Side-chain recognition between a minibinder and an ESAT-6-like protein

The target was an ESAT-6-like protein from Mycobacteriales.

Target sequence: MSVKYSEGQLIQLAGDIRTSKSRLVESHDELAGYVNQLVATWEGGAQEAYRAKQAKWDSAHNDLLTILENIAKVVEDGAINMSTTDKKNAQAWL

Starting binder sequence: SRLKEFIKEVKGKSEKEAIKIFVEKLKNPDKYGFDPEDVPIYAVYLLFRKNRKTARKILEFIENSNVREKLDDSQKEVYDEFVEMLEEVVESQ

Structure prediction before any mutation:
């Protein structure tokens, strides 16, 4: 990988991704609360149909959290292992 | 796709207005033809919508990574939607 970013920029990016993950969790909890209150007043068939879709919603949400964390880890690994060649070359100047 | 239609609908709107549109669809799914299964991808779109630089950086990193390879089939489907979302964020004006 060509070095396009500093170690500090990669650390910041990983932090931004994890902040986004945390905000997604908070959004999910809030939205689930809204939906639960809303559908509680619906006819049983409509409520049941919506809740089946909520199960798929929950599954996709959890998968997305896993994906965000995996991406954050790859970015962190990039910061730690930020081109061994580039770090070696920079240290040679000192 | 349903994501591309949503992105078009909220194009040029403030974050607050875009959130209102999303919540209105969530509260009135039959009226808007809204599928609750779309909630996570819409929510994460709204989080990244104003952050083209972050979206671009993520795309560049994951393109040369093995993140997708480590995922199961269900997760790969969500991953592909997430990548498509980031591409739309980068390309939107």
């Amino acid at each position: 990988m060509s070095v396009k970013y500093s170690e500090g920029q990669l650390i910041q990016l990983a932090g931004d991704i994890r902040t986004s993950k945390s905000r997604l969790v908070e959004s999910h909890d809030e939205l689930a609360g809204y939906v639960n209150q809303l559908v509680a007043t619906w006819e049983g068939g409509a409520q049941e149909a919506y809740r089946a879709k909520q199960a798929k919603w929950d599954s996709a949400h959890n998968d997305l959290l896993t994906i965000l964390e995996n991406i954050a880890k790859v970015v962190e690994d990039g910061a730690i292992n930020m081109s061994t060649t580039d770090k070696k070359n920079a240290q040679a100047w000192l | 796709s349903r994501l591309k239609e949503f992105i078009k609908e909220v194009k040029g709107k403030s974050e607050k207005e875009a959130i209102k549109i999303f919540v209105e669809k969530l509260k009135n799914p039959d009226k808007y033809g809204f599928d609750p299964e779309d909630v996570p991808i819409y929510a994460v779109y709204l989080l990244f919508r104003k952050n083209r630089k972050t979206a671009r950086k993520i795309l560049e990193f994951i393109e040369n990574s093995n993140v997708r390879e480590k995922l199961d089939d269900s997760q790969k489907e969500v991953y592909d939607e997430f990548v498509e979302m980031l591409e739309e964020v980068v390309e939107s004006q």

All structures and binding outcomes described here were predicted computationally, and none was measured.

The first round made the swap F61E in the binder's fourth helix, and computed binding fell sharply. The phenylalanine had rested against target L10, V74 and V75. Glutamate still reached L10 and V75 but lost V74, and farther away binder L26 lost its contacts with target Y50 and W57. A carboxylate is costly to remove from water, and these hydrocarbon side chains offer it no compensating partner, which probably accounted for much of the decline.

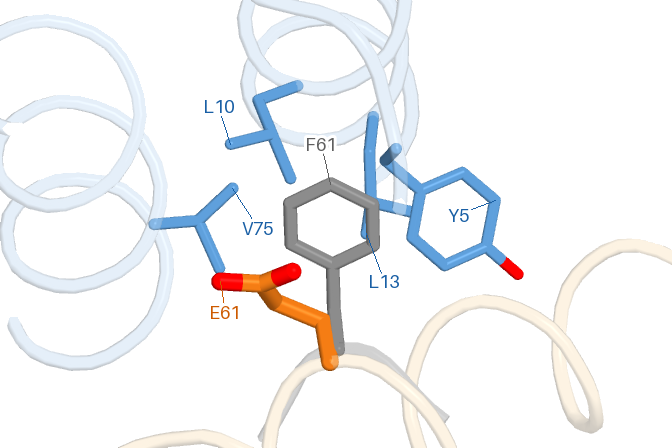
F61E near target Y5, L10, L13 and V75, with the old binder laid onto the new pose, the old side chain gray, the new one orange and target residues blue. Only one of the repeated predictions is pictured each time, with dashes for its possible hydrogen bonds; the text goes by what most predictions agree on, which may be fewer bonds.

Round two tried L47I in the third helix of the starting binder, a swap predicted to be neutral. Isoleucine kept the leucine's contacts with target R23 and L24 and added S20, while a few contacts shifted elsewhere. The site apparently accepted either branching pattern. The starting design remained the best so far.

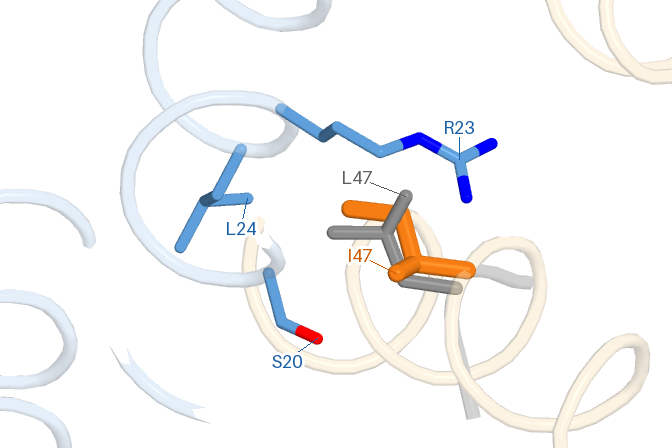
L47I beside target S20, R23 and L24.

With A43Q, one turn earlier in the same helix, computed binding went up in round three. Alanine had only grazed target L24 and S27. The longer glutamine lay against S27 and formed a hydrogen bond to its backbone, and binder I41 came into contact with target L64. An uncharged amide can fill space while satisfying a polar group, which plausibly outweighed the losses elsewhere, including the salt bridge from binder D35 to target K53. This became the best design so far, and Q43 was carried forward.

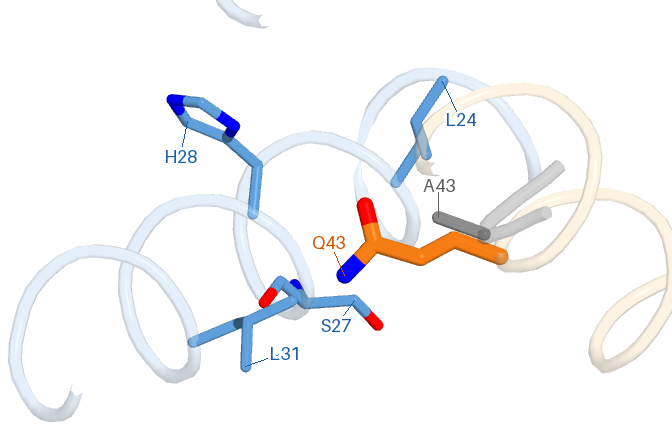
A43Q with target L24, S27, H28 and L31.

Round four made the swap Q43P, which underperformed the best design so far by a wide margin in silico. Proline touched target L31 but gave up both the hydrogen bond and the packing at target S27. It also lacks the backbone NH that a helix needs. Since the predicted penalty was large and binder E37, I41 and F82 lost contacts too, a disturbed helix may have compounded the missing bond.

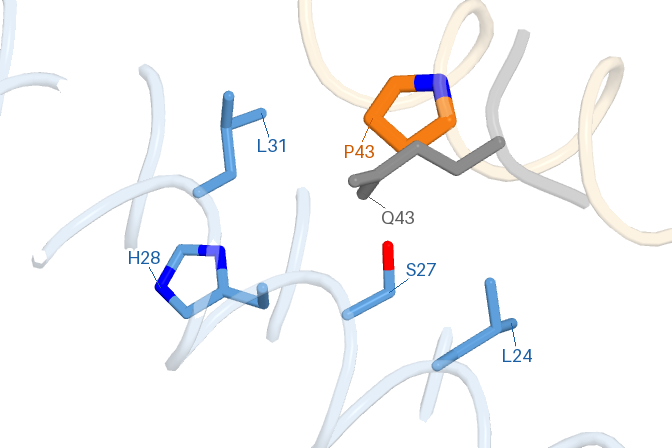
Q43P with target L24, S27, H28 and L31.

In round five, L47K left computed binding essentially unchanged. Lysine lost the leucine's contact with target L24, stayed against R23 and formed a hydrogen bond to target S27. Its flexible chain seemed able to trade nonpolar packing for a polar interaction, even beside an arginine. L47 was retained.

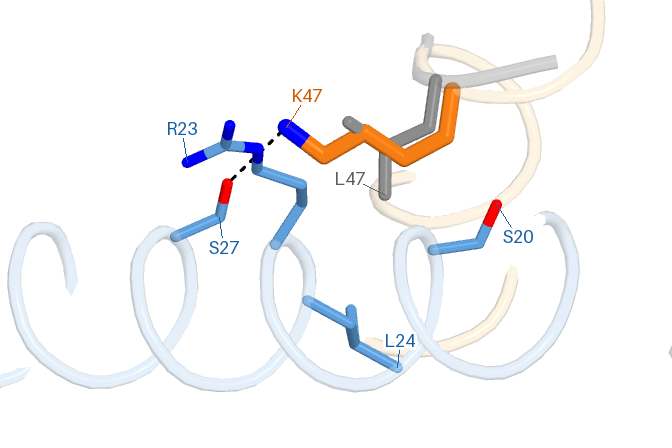
L47K among target S20, R23, L24 and S27.

E60D, in the binder's fourth helix, was predicted to be neutral in round six. Glutamate had formed a salt bridge with target K4 and a hydrogen bond with target Y5. The shorter aspartate lost the bridge but kept the hydrogen bond and settled against Y5. The ion pair, at the target's N-terminal loop, may have been worth little, as is common where water competes for both charges. The swap was not kept.

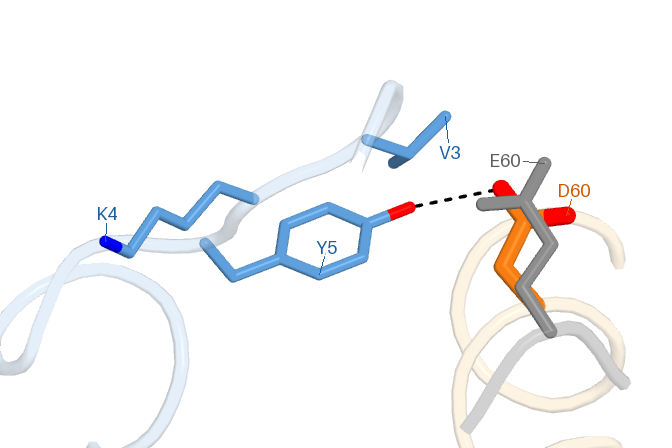
E60D next to target V3, K4 and Y5.

Round seven tested Q43E, and computed binding went down. Glutamate contacted target L24 and L31 but no longer made the glutamine's hydrogen bond to the backbone of target S27. The two side chains are nearly the same size, but only the amide can donate a hydrogen to a backbone carbonyl. Losing that donor and placing a charge beside leucines were the likely costs. Q43 stayed.

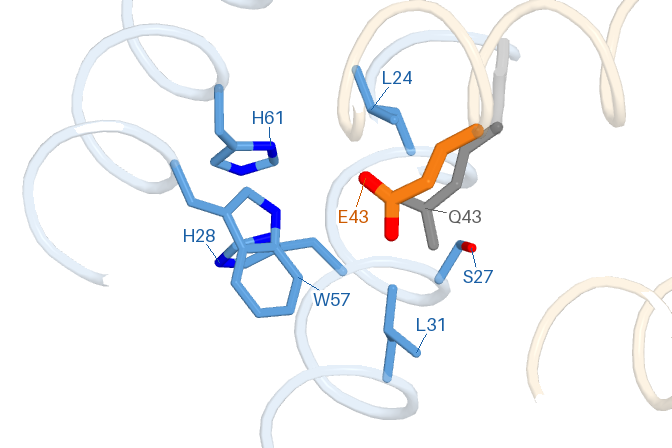
Q43E surrounded by target L24, S27, H28, L31, W57 and H61.

Round eight combined P40L, L47R, L71D and F82L, and the set was predicted to be strongly deleterious. Proline 40 had fitted against target W57, A60 and H61, whereas leucine met A60 and L64. Arginine 47 brought its positive charge close to target R23. Aspartate 71, in a binder loop, lost the leucine's contact with target I67. At position 82, in the sixth helix, leucine kept only target L64 from a patch that had included L68 and I71. Lost nonpolar coverage and charge repulsion could both have contributed, and no single swap could be blamed.

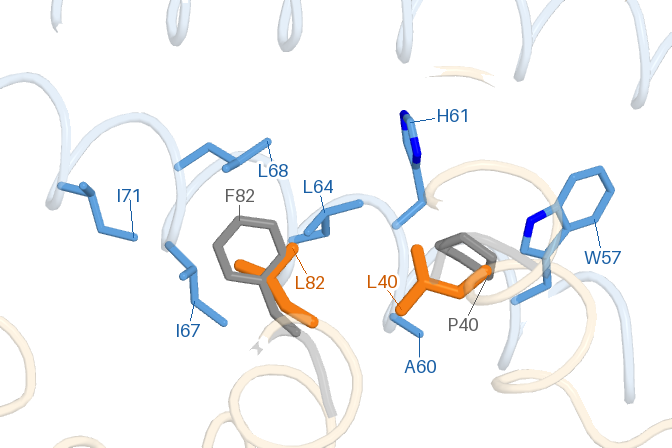
P40L and F82L with target W57, A60, H61, L64, I67, L68 and I71.

The swaps I19K, V23L, P36A and K57M together made no appreciable difference to computed binding in round nine. In the binder's second helix, lysine 19 gave up the isoleucine's packing on target Y34, while leucine 23 reached Y34 and L31 more fully than valine had engaged the surface. Alanine 36 preserved the proline's contact with target K53, and methionine 57 added target Y5 to the existing L13 contact. Small gains and losses may have cancelled. The round-three design remained the best so far.

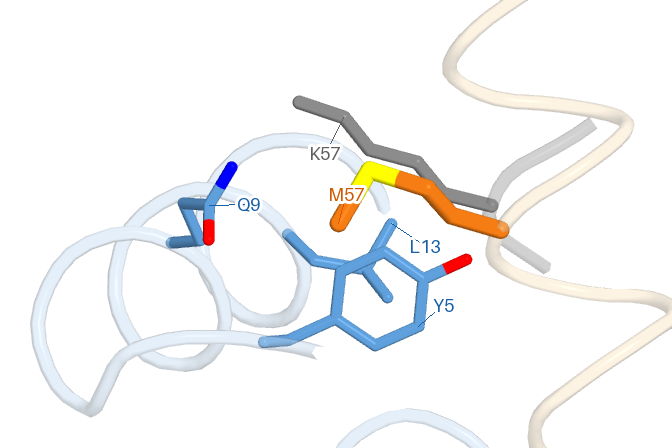
K57M near target Y5, Q9 and L13.

Round ten introduced P36W in the binder's third helix, with a neutral result in silico. Proline had touched target K53 alone, while tryptophan spread across V35, Y50, K53 and W57. The contacts did not explain why this broader coverage brought no predicted benefit, and the swap was set aside.

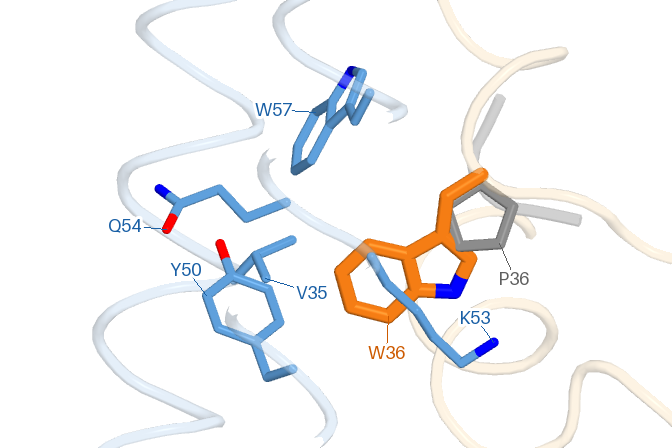
P36W against target V35, Y50, K53, Q54 and W57.

In round eleven, a design carrying P36A, V44L, K57M and L71F outperformed the best design so far in silico. Valine 44 had reached only target L64, but leucine spanned L24, L64 and L68, linking two helical stretches of the target. Phenylalanine 71 kept target I67 and added N70. Methionine 57 extended from target L13 to Y5 and Q9, while alanine 36 made only glancing contact with target K53 and W57. Because P36A and K57M had also appeared in a neutral set, fuller packing at 44 or 71 was the likelier source of the gain, though neither was tested alone. All four swaps were carried forward in the new best design so far.

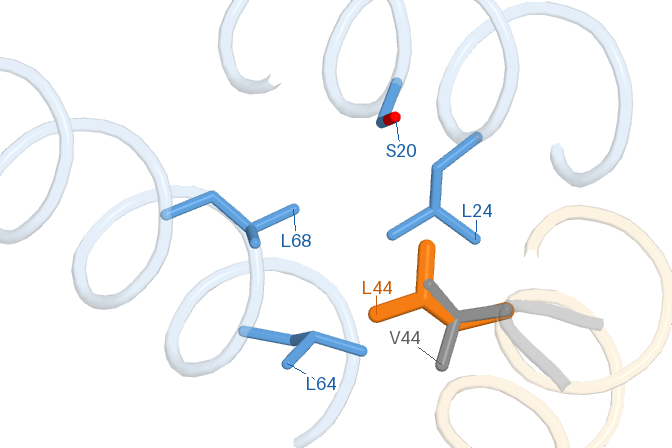
V44L with target S20, L24, L64 and L68.

M57R followed in round twelve and left computed binding about level. Arginine lost the methionine's contacts with target Y5 and Q9 but still lay against L13, as the original lysine had. A long side chain reaching L13 appeared sufficient, whether or not its tip was charged. M57 was retained.

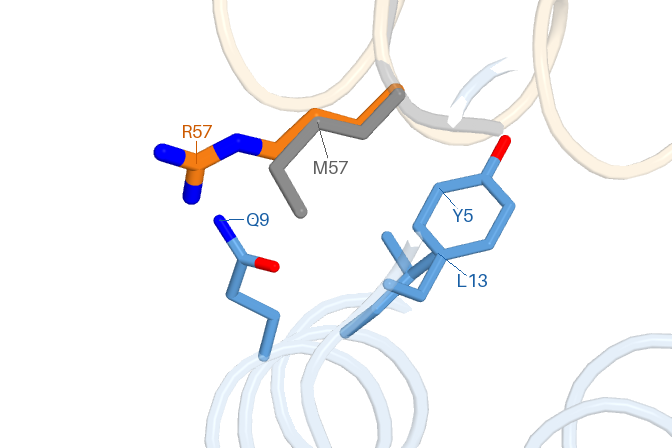
M57R near target Y5, Q9 and L13.

Round thirteen brought together Q43A, L47I, T54I and F61V, and computed binding declined. Alanine 43 removed the hydrogen bond to target S27, and valine 61 kept target V75 while losing L10 and V74. Isoleucine 47 again added target S20, and isoleucine 54 pressed against target D16, which threonine had only brushed. Reversing the earlier favorable swap at 43 probably contributed, as may the smaller side chain at 61, but their shares could not be separated. None of these swaps was kept.

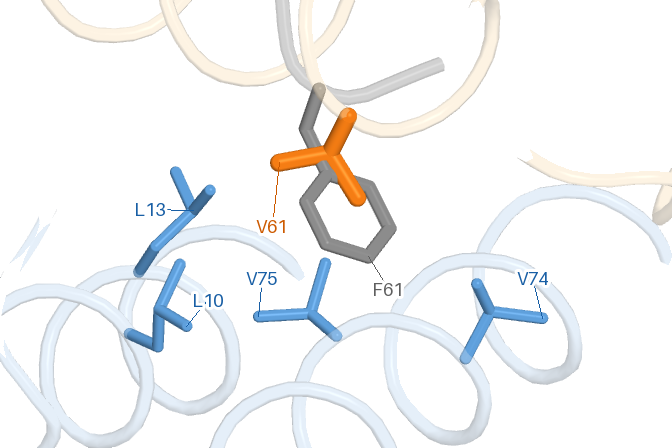
F61V facing target L10, L13, V74 and V75.

The single swap F82R was predicted to be strongly deleterious in round fourteen. Phenylalanine had covered target L64, L68 and I71. With arginine, the complex could not be modelled with confidence, so the new contacts were uncertain. A reasonable inference was that this aliphatic patch could not accommodate a charged guanidinium group.

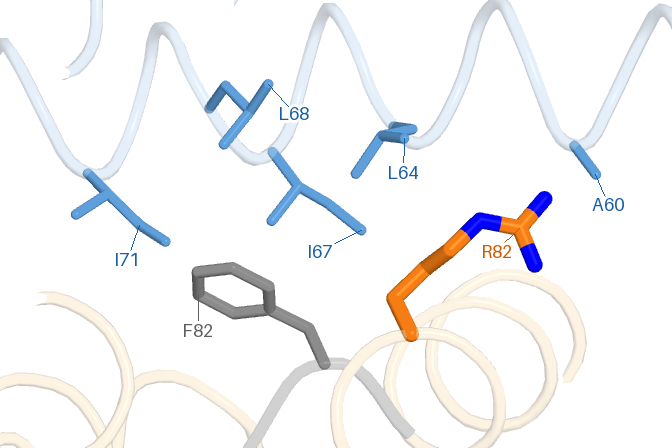
F82R in an uncertain pose near target A60, L64, I67, L68 and I71.

Round fifteen applied V39M, I41W, Q43H and F82I, and the resulting design underperformed badly in silico. Methionine 39 added target L31 to the valine's contact with W57, and tryptophan 41 touched target L64 just as isoleucine had. Histidine 43 lay against target L24 without the hydrogen bond to S27. Isoleucine 82 kept target L64 and L68 but exchanged I71 for I67. The changes at 43 and 82 were plausible causes, although the bulk of tryptophan might also have strained the fit. The best design so far was unchanged.

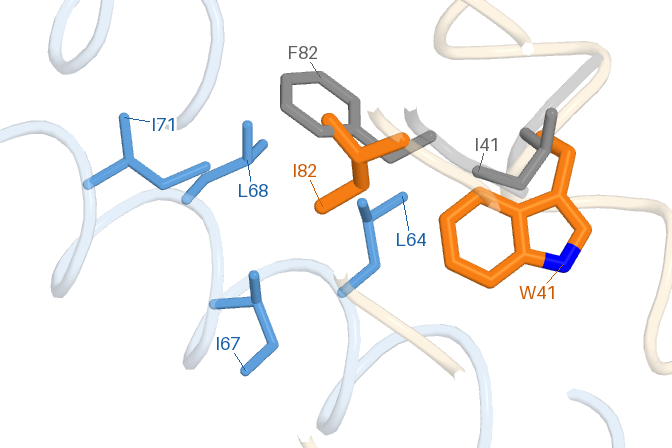
F82I and I41W with target L64, I67, L68 and I71.

F82Y, in round sixteen, was predicted to be neutral. Tyrosine covered the same target residues as phenylalanine, L64, L68 and I71. Set beside the arginine result and the sets containing leucine or isoleucine, this suggested that the patch suited an aromatic ring and could tolerate an added hydroxyl. F82 stayed in place.

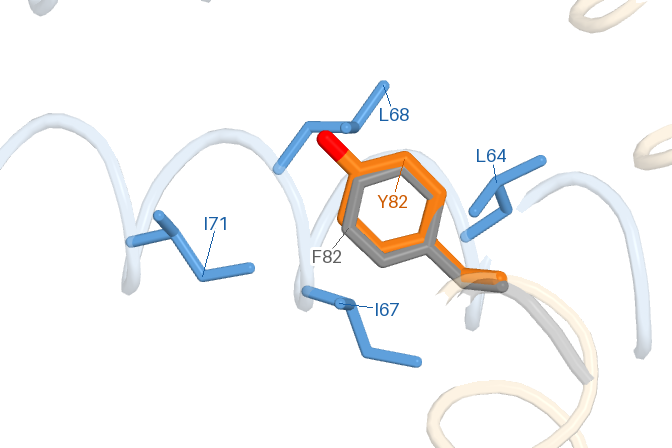
F82Y against target L64, I67, L68 and I71.

Computed binding went down in round seventeen with K16Y, P40V, L44I and V78W. Tyrosine 16 lost the lysine's salt bridge to target E30 and found no lasting partner. Valine 40 exchanged target W57 for L64, and isoleucine 44 no longer reached target L68. Tryptophan 78, in the sixth helix, gained target A60 but lost I67. Three of the swaps preserved nonpolar character while altering shape, so a poorer fit may have mattered alongside the lost ion pair. The set was discarded.

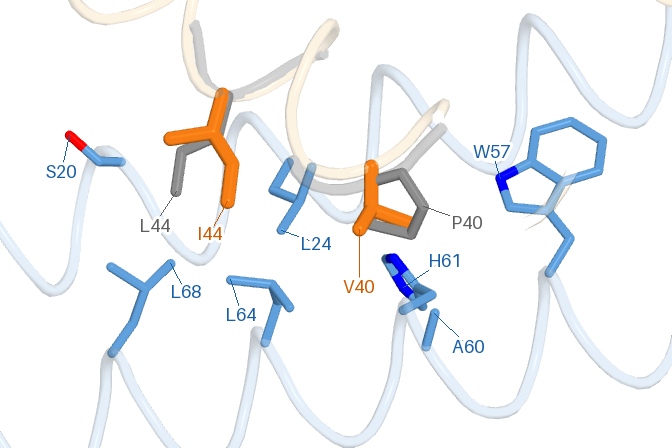
P40V and L44I with target S20, L24, W57, A60, H61, L64 and L68.

Round eighteen grouped Q43A, F48P, I58E and F61W, and computed binding dropped steeply. Alanine 43 again forfeited the hydrogen bond to target S27. Proline 48 lost the phenylalanine's contact with target S20 and put a poor helix former in the third helix. Glutamate 58 placed a charge against target L13 and I17, where isoleucine had met I17. Tryptophan 61 kept target L10 and V75 and reached M1 and G78, but lost V74. With several likely liabilities present, the effect of the larger ring itself remained unknown.

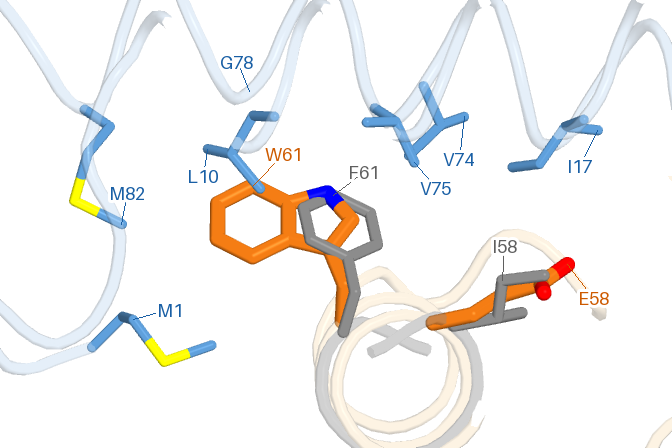
F61W and I58E with target M1, L10, I17, V74, V75, G78 and M82.

In round nineteen, I19K, E37R, F48L and K70S were together predicted to be neutral. Lysine 19 turned the isoleucine's contact with target E30 into a salt bridge and still lay against Y34. Arginine 37 touched target K56 as glutamate had, despite the reversed charge. Leucine 48 and serine 70 largely gave up contacts with target S20 and V74, respectively. The new ion pair may have offset those losses, or all of these contacts may have mattered little. The swaps were not adopted.

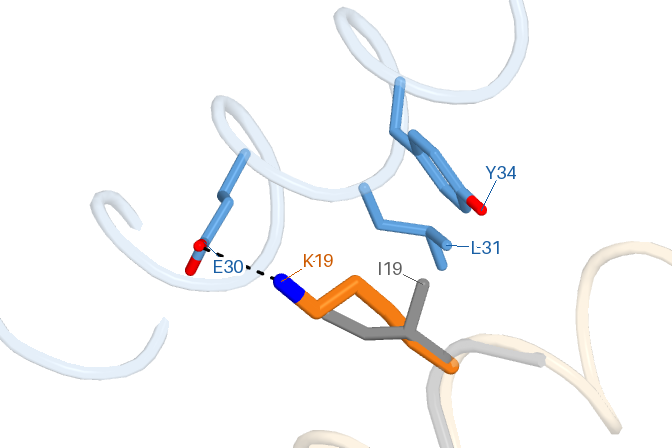
I19K beside target E30, L31 and Y34.

The best design overall was the one from round eleven, carrying P36A, A43Q, V44L, K57M and L71F. It far outperformed the starting binder in silico, and its interface was predicted with confidence.

Final binder sequence: SRLKEFIKEVKGKSEKEAIKIFVEKLKNPDKYGFDAEDVPIYQLYLLFRKNRKTARMILEFIENSNVREKFDDSQKEVYDEFVEMLEEVVESQ

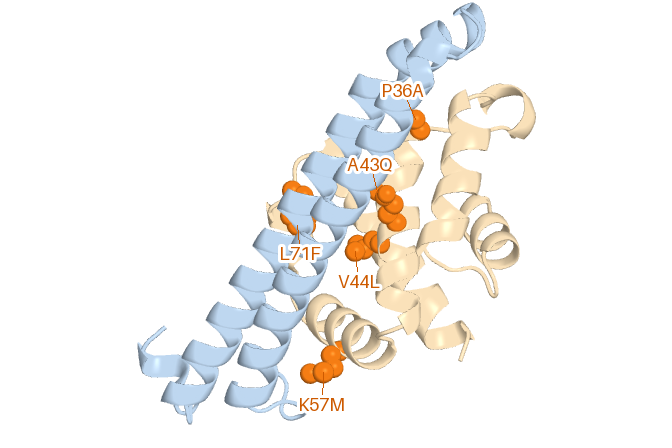
The whole final complex, with the target pale blue, the binder pale orange and side chains that differ from the start shown as orange spheres.

Taken together, the predictions favored close nonpolar packing along the target's helices, supplemented by a well-placed hydrogen bond. The clearest preferences were for phenylalanine or tyrosine at binder position 82, over target L64, L68 and I71; for phenylalanine at 61, against target L10, V74 and V75; and for glutamine at 43, bonded to the backbone of target S27. Evidence from combined swaps also supported, less firmly, leucine at 44 between target L24, L64 and L68, phenylalanine at 71 against target I67 and N70, and proline at 40 beside target W57, A60 and H61.

Binder positions 36, 47, 57 and 60 tolerated the single swaps tried, and extra contacts there did not by themselves raise computed binding. The predictions argued against charged side chains facing the nonpolar patches at 61 and 82, against replacing the amide at 43 with an acid or a side chain too short to reach, and against introducing proline at that point in the helix.